Researcher: The target is an HTH arsR-type domain-containing protein from Archaea, and the binder is a nanobody. Each chain is numbered sequentially from its first residue.

Target sequence: MAIIGSAKKELLEAIGREPSHGYELSERVGISKSSVYDHLGDLFESDLVKFKKRGRRKVYELTDKGEKLLEALE

Starting nanobody, the first template: QVQLQESGGGLVQPGGSLRLSCAASGSISRILEDGWYRQAPGKQRELVAAILSGGSTKYADSVKGRFTISRDNAKNTVYLQMNSLKPEDTAVYYCTADLANDDGDYWGQGTQVTVSS

Predicted structure:
């Protein structure tokens, strides 16, 4: 995890501003839903994001590690 | 859509072992978490074990040290190795998958495990 792509960085930034559903992130970041879900899976596996379920939908949030990574990329 | 198929259940004596398998098929998007739940007659469904896509595992206190969850990513298959089985483990065991998309949880049809002397 030495390098993070621009799409993943944009997703982390968007989630950091506000915990979000994947659908919302697709529209806000301007990439396909399937690409968003693949990126979210990668970020989740790297412990940069976590989620809580609200009904059927997932709300994604940054982990402490994700927050620290964004601070470092400044 | 995702379909989950459990196998490996059956009748076993106390102290015995079983290995449950859960194969996922269909239009599989990114899986975040796989799990095993169980339900005995008259009781609520309870989490037995879960494995996150990053490899972290969770276990119910009642099965810690006896059950092991594992995953073969190449086969989209999750396993539950059940050792030192007790009559209290008798239940229908369900596998679950929680995908990154918003389609909710997927559940198998269940496999019966019966531990009886």
């Amino acid at each position: 995890m030495a390098i993070i792509g621009s799409a993943k960085k944009e997703l982390l930034e968007a989630i950091g501003r506000e915990p979000s559903h994947g659908y919302e992130l697709s529209e806000r970041v301007g990439i396909s839903k399937s690409s968003v879900y693949d990126h979210l899976g990668d970020l989740f596996e790297s412990d940069l994001v976590k989620f809580k379920k609200r009904g059927r939908r997932k709300v994604y949030e940054l982990t402490d590690k994700g927050e620290k990574l964004l601070e470092a990329l400044e | 859509q995702v379909q989950l198929q459990e196998s490996g259940g059956g009748l076993v004596q106390p102290g015995g072992s079983l290995r449950l398998s859960c194969a996922a098929s269909g239009s599989i998007s990114r899986i975040l978490e796989d799990g095993w739940y169980r339900q005995a007659p008259g009781k609520q469904r309870e989490l037995v074990a879960a494995i996150l896509s990053g490899g972290s595992t969770k276990y119910a206190d009642s099965v810690k040290g006896r059950f092991t969850i594992s995953r073969d990513n190449a086969k989209n298959t999750v396993y539950l190795q059940m050792n030192s089985l007790k009559p209290e483990d008798t239940a229908v065991y369900y596998c679950t998958a929680d995908l990154a998309n918003d389609d909710g949880d997927y559940w198998g049809q269940g496999t019966q495990v019966t531990v009886s002397s």

Both the structures and the effects on binding discussed here are computed, judged from modelled complexes and how favourable their interfaces look; nothing is measured.

Take L32W first, in CDR1 of the binder. What does this replacement do?

Modeller: The L32W mutant is expected to reduce affinity, so the template stays as it is. In the template, the binder's L32 lies against the target's F44, F51, K58 and Y60. With W32 the model finds no dependable placement for the binder, so no new contacts can be read. Tryptophan is much larger than leucine, and the likely problem is that this spot has no room for it.

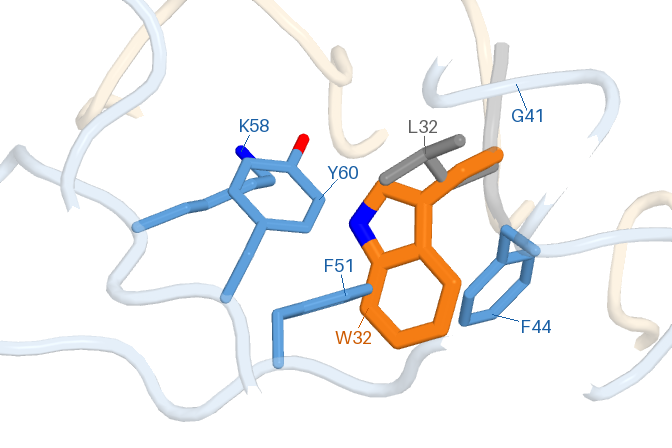
L32W, with the old side chain in gray and the new one in orange, laid onto the template's pose near the target's G41, F44, F51, K58 and Y60 in blue. Throughout, dashed lines are the polar contacts of just the one model drawn; a bond that most other predictions lack is treated as absent in the text.

Researcher: Next is G54T, in CDR2. What changes when glycine gives way to threonine?

Modeller: This mutant ranks higher than the template and replaces it, so T54 is carried forward. G54 has almost no contact with the target's E45, whereas T54 rests against it. A plausible reason is simply that threonine has a side chain to offer and glycine has none.

Other binder contacts shift too. E33 and D98 now touch the target's F51, and the backbone of D102 hydrogen-bonds to K58. In exchange, L32 no longer touches K58, D98 loses its salt bridge (a pairing of opposite charges) with K58, and A100 moves off Y37.

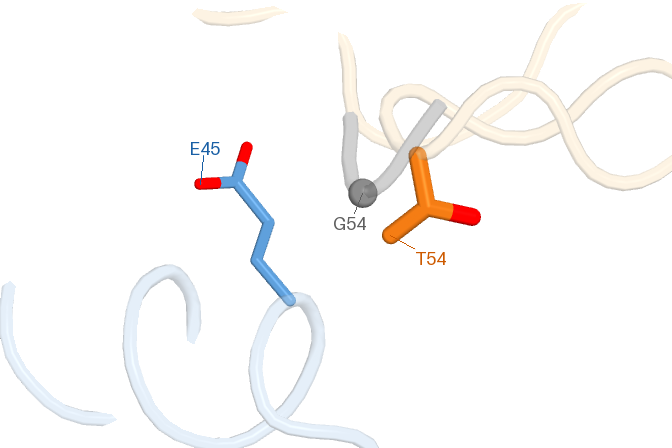
G54T beside the target's E45.

Researcher: Now a double mutant, L32Y+L99I, on the template with T54. One replacement is in CDR1, the other in CDR3. How does it fare?

Modeller: It is predicted to destabilize the complex strongly, and neither replacement is kept. Before the change, the binder's L32 packs against the target's F44 and F51, while the backbone of L99 hydrogen-bonds to K58. Afterwards the model offers no reliable pose, so the fate of both contacts is unknown. Tyrosine brings a polar hydroxyl to a greasy contact, which may count against it, but the pair cannot be separated here.

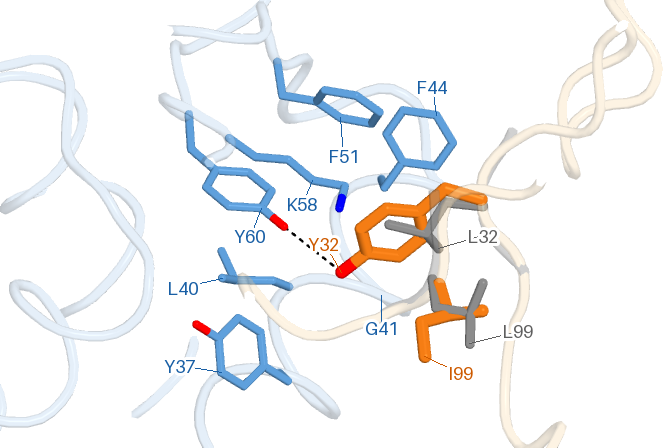
L32Y and L99I, with the target's Y37, L40, G41, F44, F51, K58 and Y60.

Researcher: What about G104A, a single replacement in CDR3?

Modeller: Affinity is expected to fall, and G104 stays in the template. There, the backbone of the binder's G104 hydrogen-bonds to the target's K58. The A104 mutant has no trustworthy pose, so whether that bond survives cannot be said. Alanine adds only a methyl group, and the contacts do not explain why so small a change is costly.

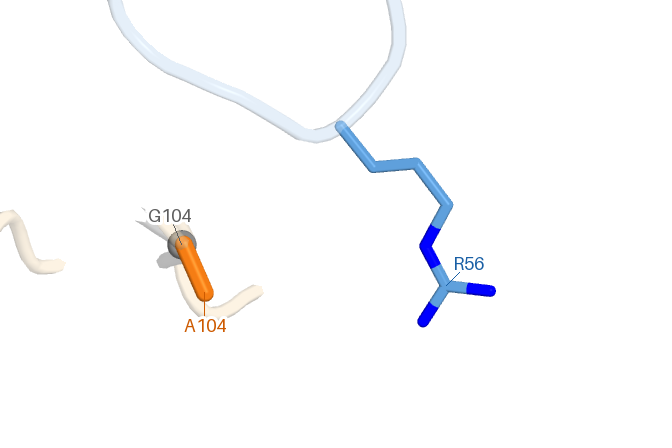
G104A near the target's R56.

Researcher: D103N is next, also in CDR3. Aspartate and asparagine are nearly the same size. Does the swap matter?

Modeller: It does: the mutant ranks lower, and D103 is retained. In the template, this binder residue touches the target's H21, Y37 and R57. Its side chain hydrogen-bonds to Y37 and to the backbone of G22 and Y23, and its own backbone pairs with that of K58. N103 keeps no lasting contact with the target. Since size barely changes, the lost negative charge is the likelier cause.

The rest of the interface rearranges. L32 touches K58 again, T54 reaches F44, and D98 recovers its salt bridge with K58. However, E33 and D98 leave F51, and S53 loses its hydrogen bond to E45.

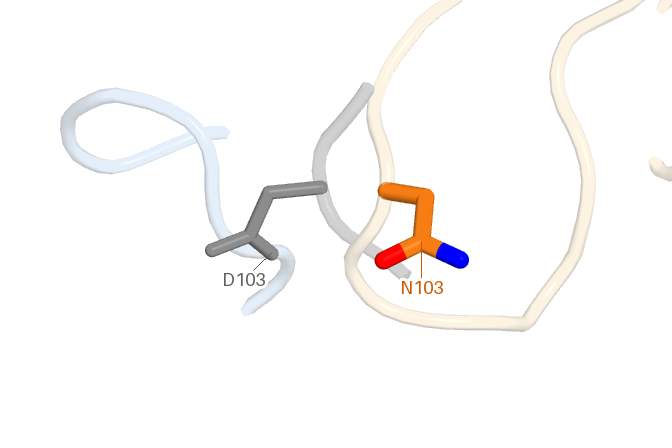
D103N, comparing the old and new side chains with the old binder laid onto the new pose.

Researcher: Now L99P+G104L, two replacements in CDR3. What happens to the complex?

Modeller: The pair is predicted to stabilize it by a large margin, and both P99 and L104 enter the template. At position 99, the binder's backbone hydrogen bond to the target's K58 is present before and after. At 104, the glycine's backbone bond to K58 gives way to a leucine side chain lying against R56 and R57. Meanwhile D103 no longer packs on R57.

Leucine offers far more surface than glycine, which may help. Still, the two replacements arrive together, so neither can claim the gain. A104 ranks lower in an earlier template, so bulk at 104 is not a simple recipe.

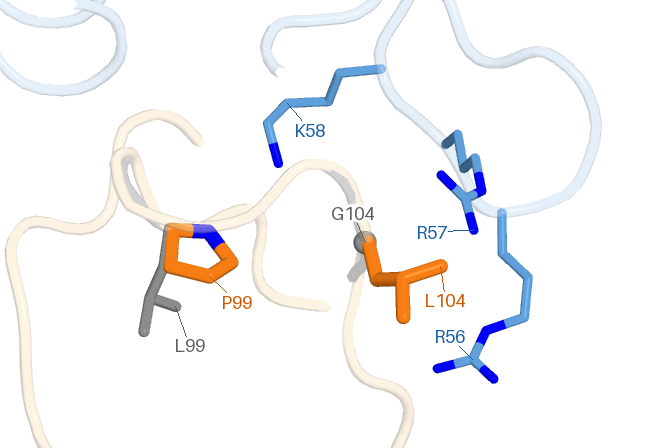
L99P and G104L, with the target's R56, R57 and K58.

Researcher: D102E lengthens an acidic side chain in the same loop. Does that help or hurt?

Modeller: The mutant is expected to enhance affinity, and E102 joins the template. Its main contact looks the same either way: the backbone of residue 102 hydrogen-bonds to the target's K58. The one recorded gain is next door, where the binder's D103 packs on R57 again. Glutamate keeps the negative charge, but the contacts do not show what its extra length contributes.

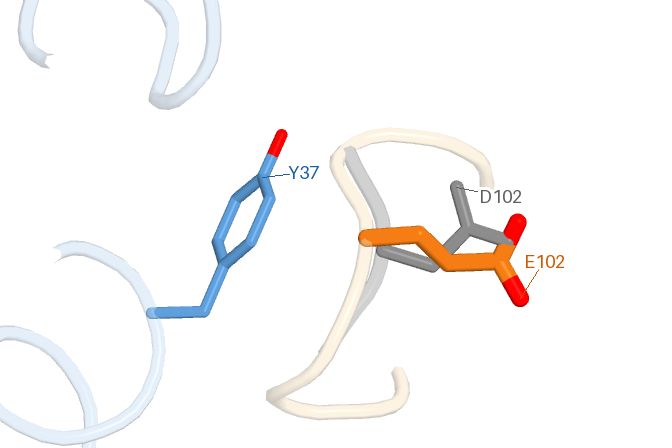
D102E near the target's Y37.

Researcher: Consider L32I+L52I, which trades two leucines for isoleucines, one in CDR1 and one in CDR2. What is the result?

Modeller: This mutant ranks far lower, so both leucines remain. In the template, the binder's L32 packs on the target's F44 and F51, and L52 packs on F44 as well. With the isoleucines, no pose is firm enough to read. Isoleucine is as greasy as leucine and about the same size, so side-chain shape may be what matters. Which of the two positions is responsible remains open.

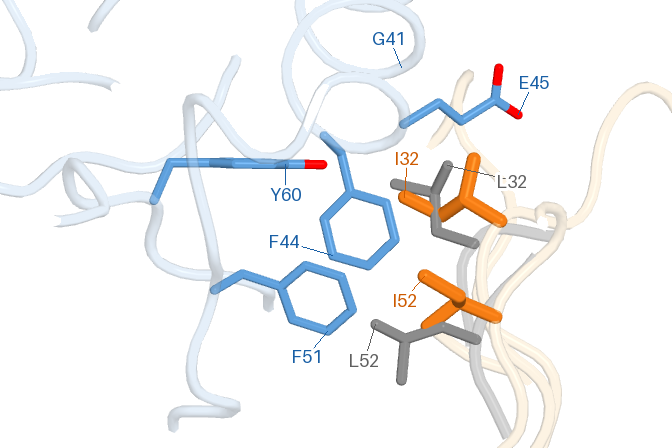
L32I and L52I, with the target's G41, F44, E45, F51 and Y60.

Researcher: Then L32K, which puts a long, positively charged side chain at the same CDR1 position. How does the complex respond?

Modeller: It is predicted to be strongly destabilized, and the template keeps L32. The leucine's contacts with the target's F44 and F51 have no readable successor, because the model does not place the mutant with any confidence. The likely reason is polarity: a charged lysine is a poor partner for two phenylalanines. As a single replacement, this mutant ties the loss to position 32 itself.

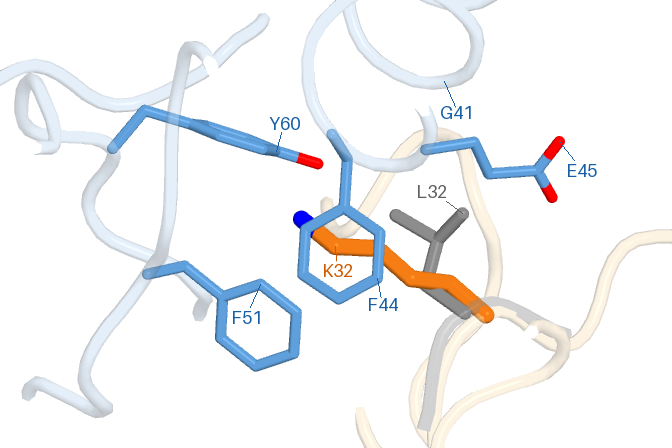
L32K, laid onto the template's pose, with the target's G41, F44, E45, F51 and Y60.

Researcher: Let me pair two acidic positions: E33D in CDR1 with D103Y in CDR3. What do the predictions say?

Modeller: A steep drop in affinity is expected, and neither replacement is adopted. The binder's E33 packs on the target's F51. D103 does far more, touching H21, G22, Y37 and R57, with side-chain hydrogen bonds to Y37 and to the backbone of G22 and Y23, plus backbone bonding to K58. The double mutant has no dependable pose in which to look for these contacts.

Tyrosine is larger than aspartate and carries no negative charge, which could disrupt this network. That fits the lower rank of N103, but the share due to D33 is unknown.

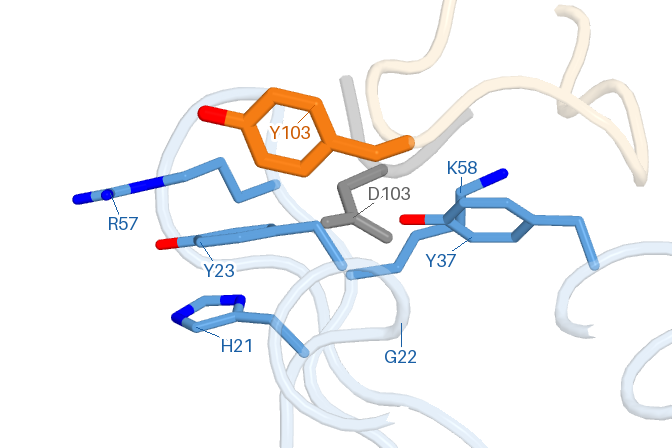
D103Y, with the target's H21, G22, Y23, Y37, R57 and K58.

Researcher: L52T+N101S puts small polar residues into CDR2 and CDR3. Where does it rank?

Modeller: Higher than the template, which now takes on both T52 and S101. Yet the contacts hardly move. The binder's residue 52 packs on the target's F44 as leucine and as threonine, and residue 101 only grazes Y37 in either form. Nothing in these contacts explains the improvement, and the two replacements cannot be credited separately.

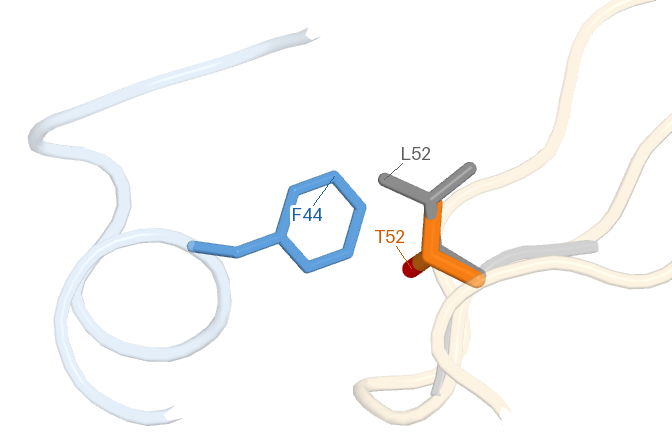
L52T near the target's F44.

Researcher: What does R30L+S53A do? It removes a charge in CDR1 and a hydroxyl in CDR2.

Modeller: It is predicted to destabilize the complex severely, so R30 and S53 stay. In the template, the binder's R30 packs on the target's G41 and forms salt bridges with D42 and E45, while S53 hydrogen-bonds to E45. L30 still touches G41 and E45 but has no charge to pair with the two acids, a likely source of the loss. A53 keeps no steady contact.

T54 also comes away from E45. L32 gains contacts with K58 and Y60, but they do not rescue the mutant. The effects of positions 30 and 53 remain mixed.

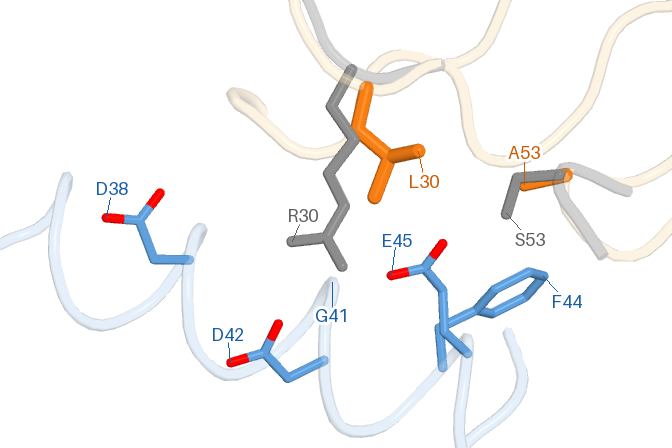
R30L and S53A, with the target's D38, G41, D42, F44 and E45.

Researcher: Back to CDR3 with E102Y. Can an aromatic residue replace the glutamate there?

Modeller: Not without a predicted cost: the mutant ranks lower, and E102 is retained. The backbone hydrogen bond from the binder's residue 102 to the target's K58 persists, so it cannot account for the drop. Losing the negative charge is one possible cause, though no contact confirms it.

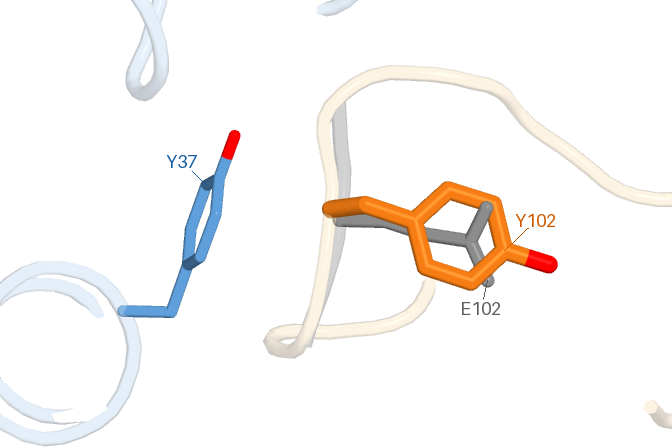
E102Y near the target's Y37.

Researcher: D105E keeps the charge and adds length, near the end of CDR3. Is there any effect?

Modeller: Essentially none. The mutant ranks level with the template, which keeps D105. The binder's aspartate packs on the target's K53 and R56, forms salt bridges with both, and makes backbone hydrogen bonds to R56. E105 keeps the packing and salt bridge with K53 and a backbone pairing with R56, but loses its other contacts with R56. D98 also stops packing on K53. The negative charge common to both residues may be what keeps the rank steady.

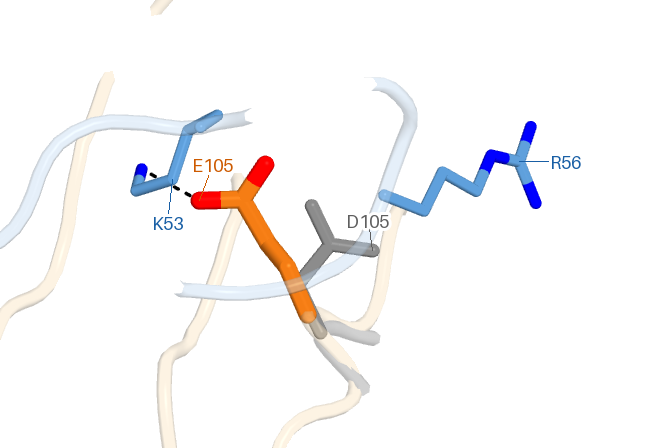
D105E, with the target's K53 and R56.

Researcher: And R30N+D105L, which takes a charge from CDR1 and another from CDR3?

Modeller: Affinity is expected to fall sharply, and both original residues stay. The binder's R30 pairs with the target's D42 and E45, and D105 pairs with K53 and R56. Neither asparagine nor leucine carries a charge, so these salt bridges cannot be rebuilt by the new side chains. The model gives no reliable pose for the mutant, and the damage cannot be divided between the two positions.

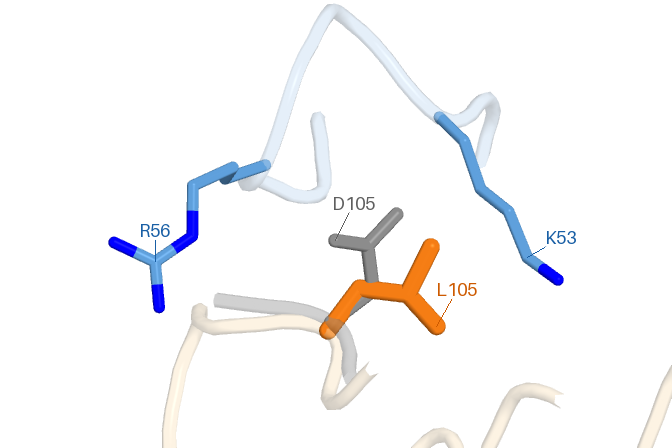
D105L, with the target's K53 and R56.

Researcher: R30H tests the CDR1 position alone. Does histidine serve in place of arginine?

Modeller: Apparently not, as this mutant ranks far lower and the template keeps R30. H30 still packs on the target's G41, but the salt bridges with D42 and E45 are gone. Histidine is shorter than arginine and often uncharged, which probably makes it a weak substitute. The binder's L32 picks up contacts with K58 and Y60, while D103 loses H21. With only one replacement made, the predicted loss can be assigned to position 30.

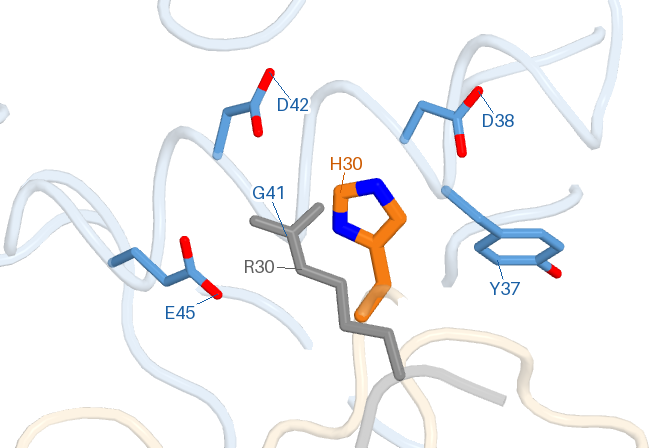
R30H, with the target's Y37, D38, G41, D42 and E45.

Researcher: S53L changes a CDR2 serine to a larger, greasy residue. What follows?

Modeller: No real change in predicted affinity, and S53 remains in the template. The serine hydrogen-bonds to the target's E45; the leucine packs against the same residue instead. One modest contact seems to stand in for another, so that hydrogen bond does not look essential.

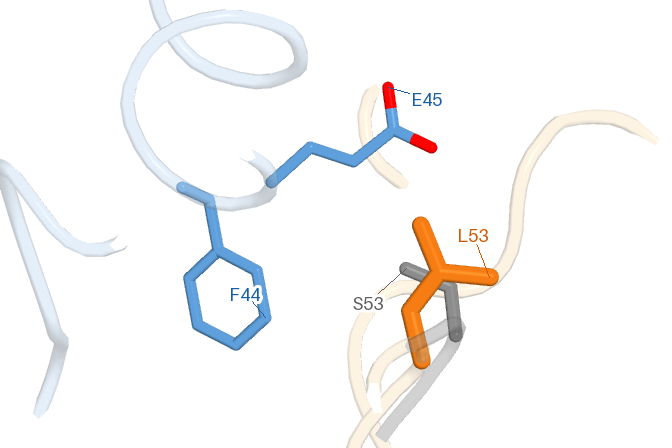
S53L, with the target's F44 and E45.

Researcher: What about D98Y+P99Q, neighbours in CDR3?

Modeller: The pair is predicted to weaken the complex greatly, and D98 and P99 are kept. The binder's D98 packs on the target's F51, K53 and K58 and forms salt bridges with both lysines. Y98 still touches F51 and K58 and gains a hydrogen bond to Y60, but without a negative charge it cannot replace those salt bridges. Q99 no longer makes the backbone bond to K58 that P99 does.

Nearby, E102 loses its backbone bond to K58, and D103 loses H21 and its bond to the backbone of G22. New salt bridges, R30 with D38 and D105 with K58, do not make up for this. The two replacements cannot be judged apart.

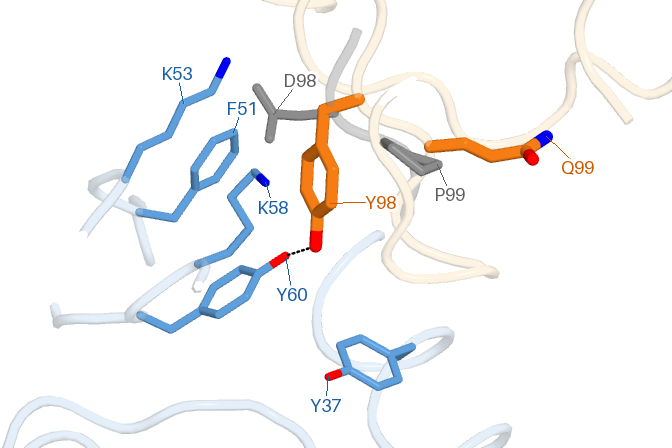
D98Y and P99Q, with the target's Y37, F51, K53, K58 and Y60.

Researcher: Finally, R30H+D98E combines the histidine with a longer acid at 98. How does it rank?

Modeller: Far below the template, which stays unchanged. The binder's R30 and D98 hold salt bridges at opposite ends of the site, to the target's D42 and E45 and to K53 and K58. The mutant has no dependable pose to compare. H30 alone already ranks far lower, so this result says little about whether glutamate is tolerated at 98.

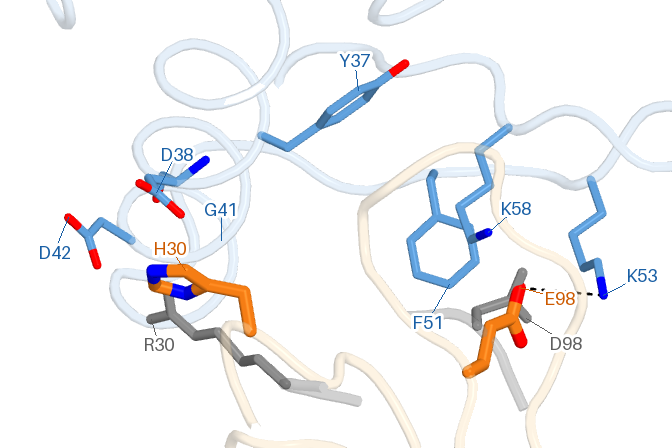
R30H and D98E, with the target's Y37, D38, G41, D42, F51, K53 and K58.

Researcher: Which design is the overall best, then?

Modeller: It is the template in place since L52T+N101S. It carries G54T, L99P, G104L, D102E, L52T and N101S, and it ranks far higher than the starting nanobody in the predictions.

Final nanobody: QVQLQESGGGLVQPGGSLRLSCAASGSISRILEDGWYRQAPGKQRELVAAITSTGSTKYADSVKGRFTISRDNAKNTVYLQMNSLKPEDTAVYYCTADPASEDLDYWGQGTQVTVSS

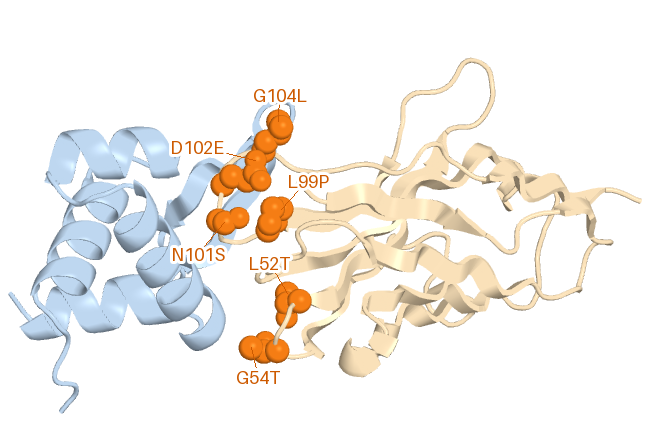
The whole final complex, with the target in pale blue, the binder in pale orange, and the side chains that differ from the start as orange spheres.

Researcher: What does this target want from a binder?

Modeller: The predictions favor matching three surfaces.

The first is acidic, formed by the target's D42 and E45. It favors a positive charge at binder position 30, where arginine has the clearest support: histidine alone ranks far lower, and leucine and asparagine do poorly in pairs. Nearby, T54 adds a useful contact with E45, while position 53 accepts serine or leucine equally.

The second is greasy, centred on the target's F44 and F51. Leucine at 32 is favored there. Tryptophan and lysine each rank lower alone, and tyrosine and isoleucine do so in pairs. At 52, threonine keeps the contact with F44, but its benefit is tied to S101.

The third is basic, made of the target's K53, R56, R57 and K58, and it favors acids in CDR3. D103 is well supported, since even asparagine ranks lower. At 105, aspartate and glutamate perform alike, and leucine appears only in a poor pair. D98 looks valuable for its salt bridges, but its replacements are tested only in pairs. At 102, glutamate ranks above both aspartate and tyrosine, for reasons the contacts leave unclear.

P99 and L104 are best kept together, because their large predicted gain is never divided between them. What the predictions advise against is removing the charge at 30 or 103, or placing a bulky aromatic or a charge at 32.